The target is an HD domain-containing protein from Actinomycetes.

Target sequence: MVGDDAAILEAAAVLHDVGYAPNVVRTGFHPLDGALYLRSIEAPERLVHLVAHHSCAVREAQLRGLADQLAEFVDEESPIRDALWMCDLTTTPDGEPTSFQSRVEEIKQRYGPDDLVTAFIDAAAPDLSAAIDRTTARLREQVQPM

Starting minibinder sequence: NEKLEKMLEENPDYLFSPKARQIRRMVRKFAGLSTEEELEGLSEEDDRELFKEVLRYVFDELEAEENQ

All structures and binding outcomes described here are computed predictions, not measurements.

The mutant M7R/K19G scores far below the starting design, which remains the reference. In binder helix 1, Met7 lies against target Leu15, Tyr37 and Ile41, whereas arginine only grazes target Asn23. In helix 2, glycine gives up the salt bridge from Lys19 to target Asp88 and its packing against Thr91 and Pro93. Binder Lys3 also loses its contacts with target Ile41 and Glu42. A charge is probably ill suited to the nonpolar patch at position 7, but either swap could be responsible.

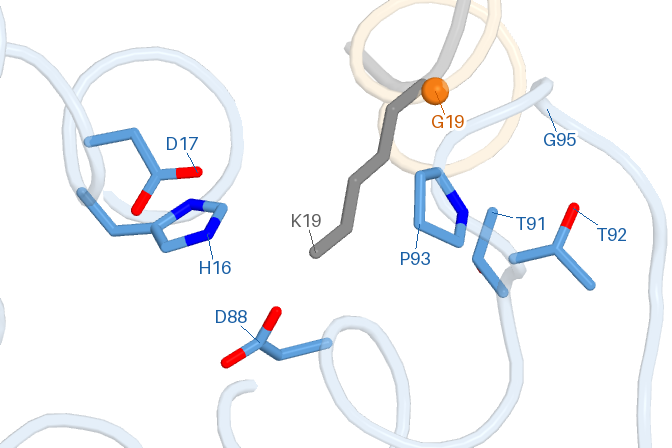
K19G near target Asp88, Thr91 and Pro93, with the old side chain in gray, the new in orange and target residues in blue. The close-ups each come from a single predicted structure, whose polar contacts are dashed; the text follows the consensus of the predictions, so the two can differ.

L33K/L62F is predicted to leave binding about unchanged and is not kept. Binder loop position 33 hardly reaches the target with either side chain. In helix 4, Phe62 keeps the leucine's contact with target Pro44 and adds Asp4 and Ile8, but binder Tyr57 and Val58 lose packing on Asp4 and Pro44, respectively. The ring seems mainly to redistribute contacts.

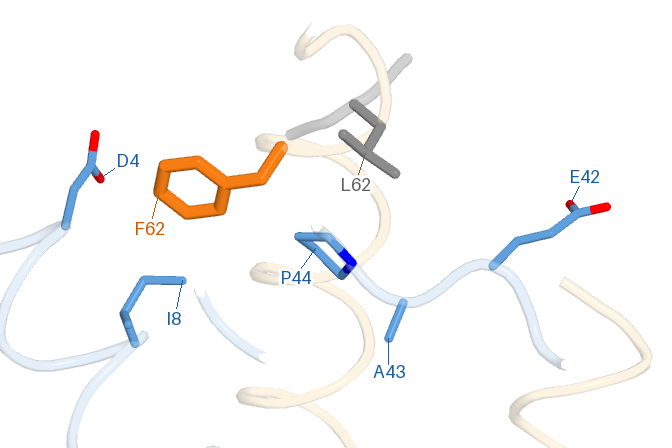
L62F beside target Asp4, Ile8 and Pro44.

N1Y/F51W is predicted to impair binding, so the reference stands. Binder Phe51 covers target Glu10, Ala11 and Val14, of which tryptophan retains only Val14. Tyr1 makes no lasting contact where asparagine brushed target Ile41, and binder Met7 slips off target Leu15 and Ile41. The indole may be too bulky for this helix face, although its effect cannot be separated from that of the terminal swap.

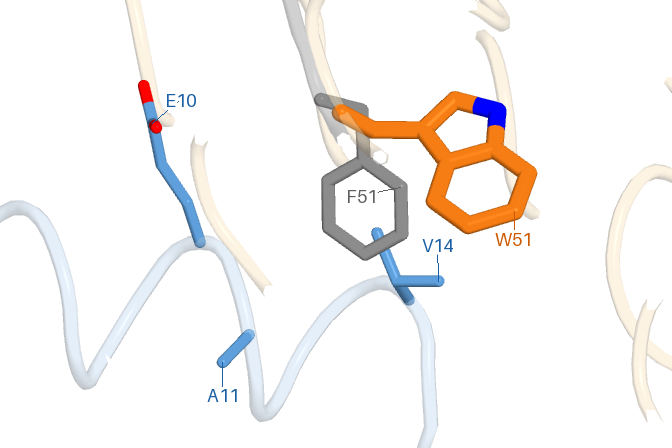
F51W facing target Glu10, Ala11 and Val14.

The single swap E63K is predicted to improve binding and becomes the reference. Glu63, in binder helix 4, has no stable partner, while lysine lies along target Glu42, Ala43 and Pro44 and hydrogen bonds to the Ala43 backbone. Its long chain and positive tip plausibly suit a loop offering both a carbonyl and an acidic side chain, outweighing some packing lost elsewhere.

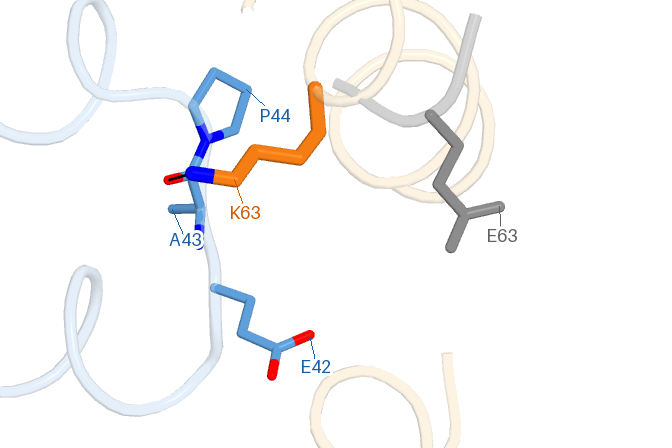
E63K at target Glu42, Ala43 and Pro44, with the old binder overlaid on the new pose.

With P18L, the design scores level with the reference, and proline is retained. Either residue at this position in binder helix 2 only skims target Asp94 and Gly95, a polar loop that offers leucine little to bury itself against.

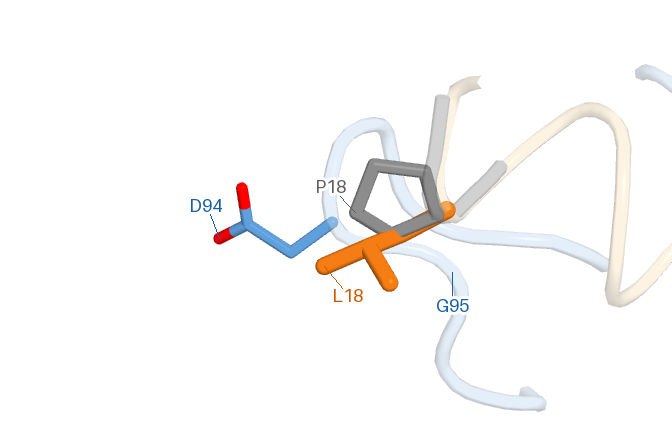
P18L near target Asp94 and Gly95.

L15I/I23M scores above the reference, and both swaps are carried forward. In binder helix 2, Ile23 touches target Ala13 and Cys87; methionine keeps both and extends to His16, Asp88 and Thr91. At binder loop position 15, isoleucine meets target Leu15 just as leucine does. The reach of an unbranched, flexible side chain between target helices is the likelier explanation, though neither swap is tested alone.

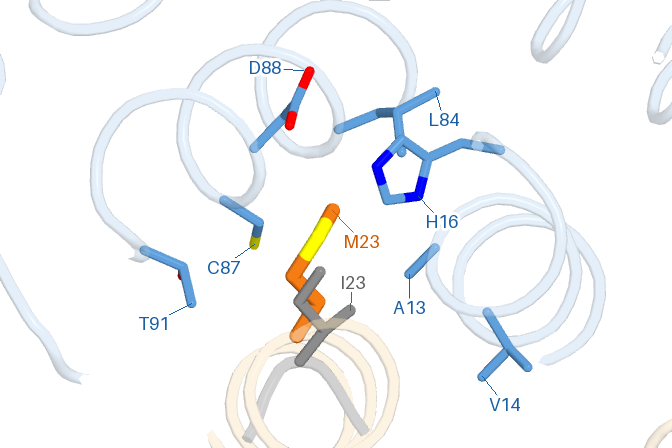
I23M among target Ala13, His16, Cys87, Asp88 and Thr91.

V54A/E61K is predicted to be tolerated, without gain, and is set aside. Shortening binder Val54 removes its contact with target Ala7 but preserves that with Glu10, while position 61, also in helix 4, engages nothing with either charge. New packing by binder Leu55 and Phe59 may offset the hydrogen bonds lost from binder Tyr57 and Lys63.

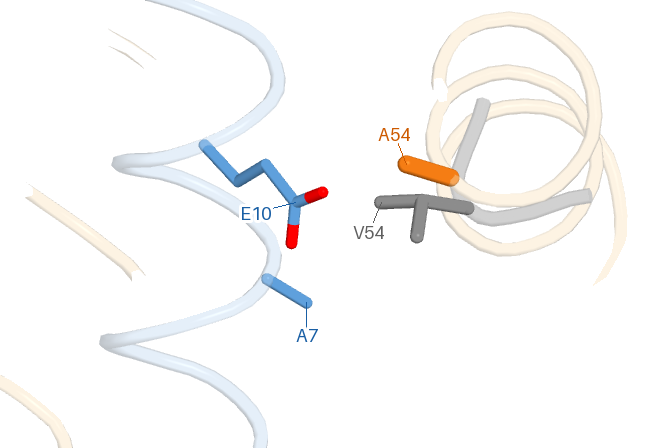
V54A opposite target Ala7 and Glu10.

M7V/E66K is predicted to be severely damaging and is discarded. Valine at binder position 7 still meets target Tyr37 and Ile41 but falls short of target Leu15. In the reference, binder Glu66 rests on target Pro44 and Glu45 and hydrogen bonds to the backbone of Glu45 and Arg46; lysine loses all of this. A carboxylate can accept bonds from exposed amides at the start of a helix, which an amine cannot, so both swaps plausibly contribute.

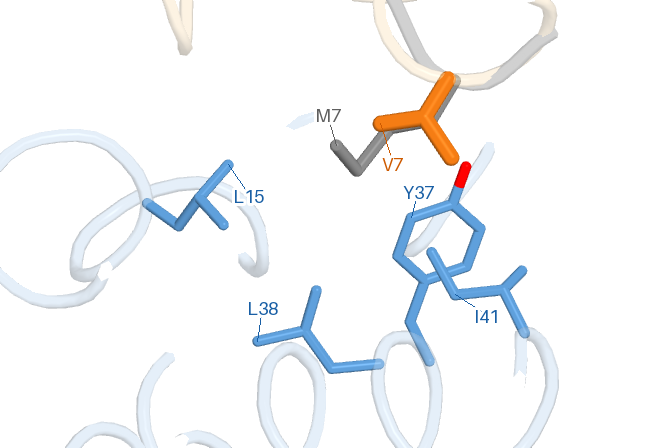
M7V against target Leu15, Tyr37 and Ile41.

F51K/Y57H makes no appreciable difference to predicted binding, and the reference is unchanged. Binder Lys51 maintains the phenylalanine's contact with target Val14, presumably through its methylene groups. Binder His57 loses the tyrosine's hydrogen bond to target Asp4 and most of its contact with Ala7. Neither original side chain appears essential.

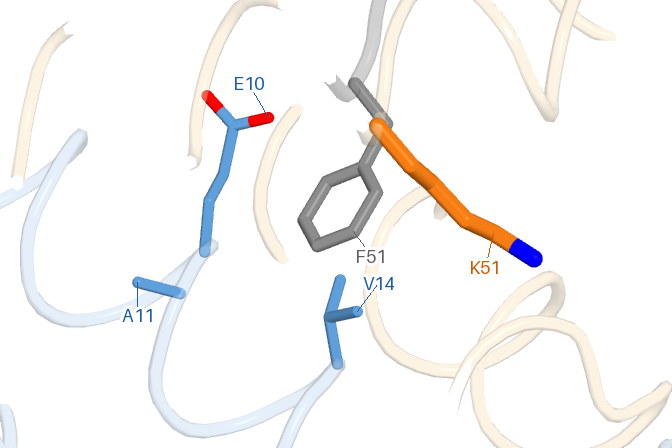
F51K beside target Glu10, Ala11 and Val14.

The pair F30M/F51M is predicted to be advantageous and gives the new reference. In binder helix 2, Met30 keeps target Met86 and Leu139 but loses Cys87 and a backbone hydrogen bond to Gln142. Binder Met51 sits on target Val14 as phenylalanine does. These local contacts do not explain the gain. It may reflect a small resettling, since binder Ile15, Pro18 and Lys19 now reach target Val18, Asp94 and His16, respectively.

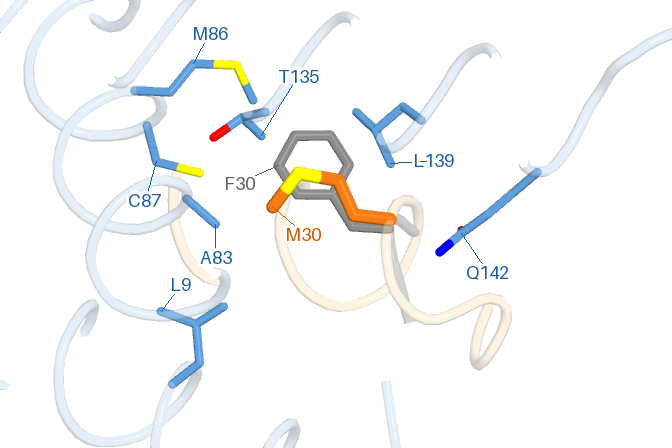
F30M near target Met86, Cys87, Leu139 and Gln142.

P18K/V54R scores about the same as the reference and is not adopted. Binder Lys18 touches target Asp94 much as proline does. Binder Arg54 preserves packing on target Ala7 and Glu10 and adds a salt bridge to the latter. That glutamate already pairs with binder Arg24 and Arg28, so another positive charge may have little to add.

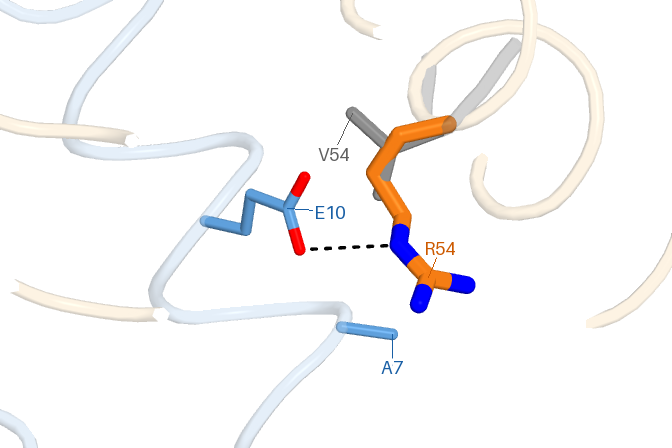
V54R next to target Ala7 and Glu10.

For K19R/A20G, predicted binding is essentially unaltered, and neither swap is kept. Binder Arg19 retains the salt bridge to target Asp88, adds one to Asp17, and forms new hydrogen bonds to His16 and the backbone of Thr91 and Thr92. Like lysine, it lies close to the positive target Arg103. Glycine meanwhile loosens the contact of binder Ala20 with target Val14 and may destabilize helix 2, so the effects could cancel.

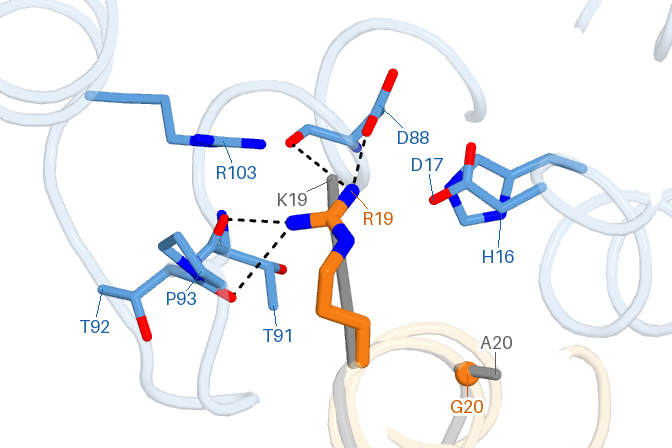
K19R/A20G with target His16, Asp17, Asp88, Thr91, Thr92 and Arg103.

K3N/K19D is predicted to be tolerated but does not displace the reference. Binder Asn3 stays on target Ile41 without the lysine's salt bridge to Glu42. Binder Asp19 hydrogen bonds to target His16 and touches Pro93, but trades a salt bridge for like-charge proximity to Asp17 and Asp88. The contacts do not explain why this costs so little; the result suggests that a positive charge is dispensable at both positions.

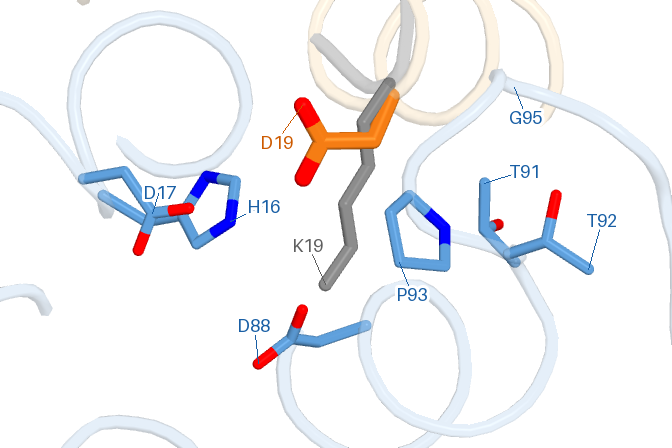
K19D near target His16, Asp17, Asp88 and Pro93.

N11H/E65R scores on a par with the reference and is left out. At binder loop position 11, histidine keeps target Ala21 and exchanges a hydrogen bond to Asn23 for packing on Val24 and Tyr37. In helix 4, Arg65 replaces a like-charge approach to target Asp4 with a salt bridge. Such a pairing may be worth little if water screens it.

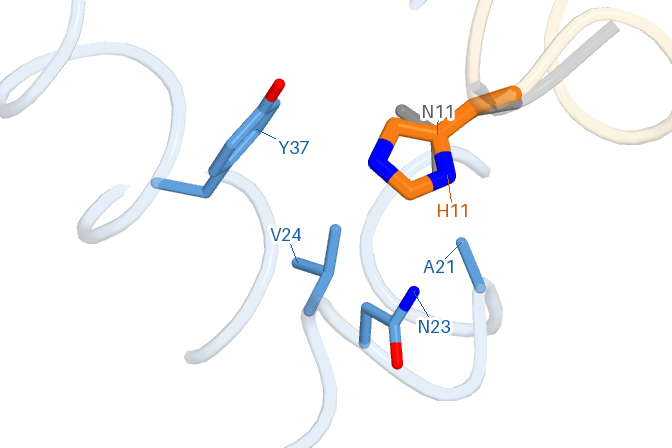
N11H among target Ala21, Asn23, Val24 and Tyr37.

L62M is predicted to be neutral, and leucine stays. Both side chains rest on target Asp4 and Ile8, although binder Lys63 loses its hydrogen bond to target Ala43 in the mutant. Together with the earlier phenylalanine, this suggests that position 62 accepts various large nonpolar residues.

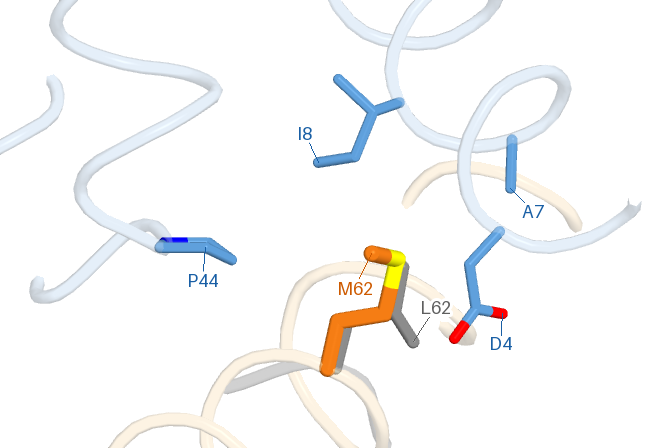
L62M beside target Asp4 and Ile8.

V27P/Y57F scores below the reference and is rejected. Proline preserves the contacts of binder Val27 with target Leu9 and Glu10, but lacks the backbone amide hydrogen needed within helix 2. Binder Phe57 keeps target Ala7 and loses the hydrogen bond to Asp4. Because other mutants lose that bond without a net penalty, helix strain from proline is the more probable cause.

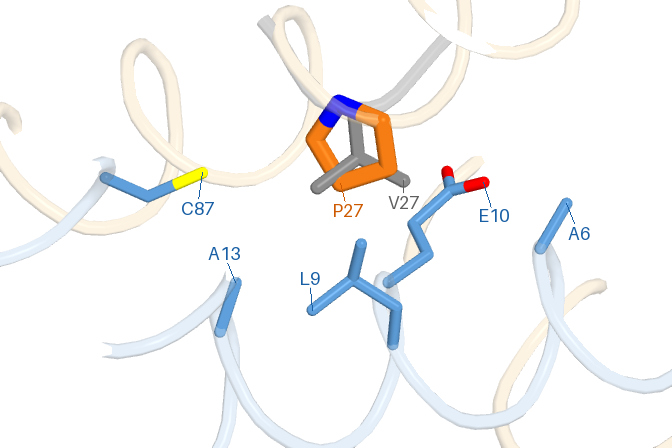
V27P facing target Leu9 and Glu10.

The best design of the series carries L15I/I23M/F30M/F51M/E63K and scores far above the start, with a confidently modelled interface.

Final sequence: NEKLEKMLEENPDYIFSPKARQMRRMVRKMAGLSTEEELEGLSEEDDRELMKEVLRYVFDELKAEENQ

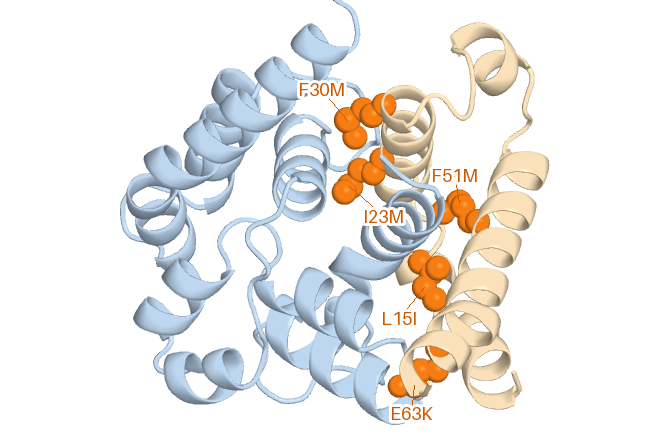
The whole final complex, with the target in pale blue, the binder in pale orange and side chains that differ from the start as orange spheres.

The predictions favor a binder that covers the target helix around Ala11, Val14 and Leu15 with nonpolar side chains, here binder Ile15, Ala20, Met51, Leu55, Val58 and Phe59, while binder Arg24 and Arg28 pair with target Glu10. Flexible methionines appear well suited to binder position 7, against target Leu15, Tyr37 and Ile41, to position 23, between target Ala13 and Cys87, and to position 30, by target Met86 and Leu139, although this evidence comes from paired swaps. Along target Glu42 to Glu45, the predictions favor polar side chains that bond to the backbone: lysine at binder position 63, the only gain isolated by a single swap, and probably glutamate at 66.

The swaps to avoid, each seen only alongside another, are arginine or valine at binder position 7, lysine at 66, tryptophan at 51, proline at 27 and possibly glycine at 19. Binder positions 18, 54 and 62 accept varied side chains, and mutants that add salt bridges from positions 19, 54 or 65 bring no predicted advantage.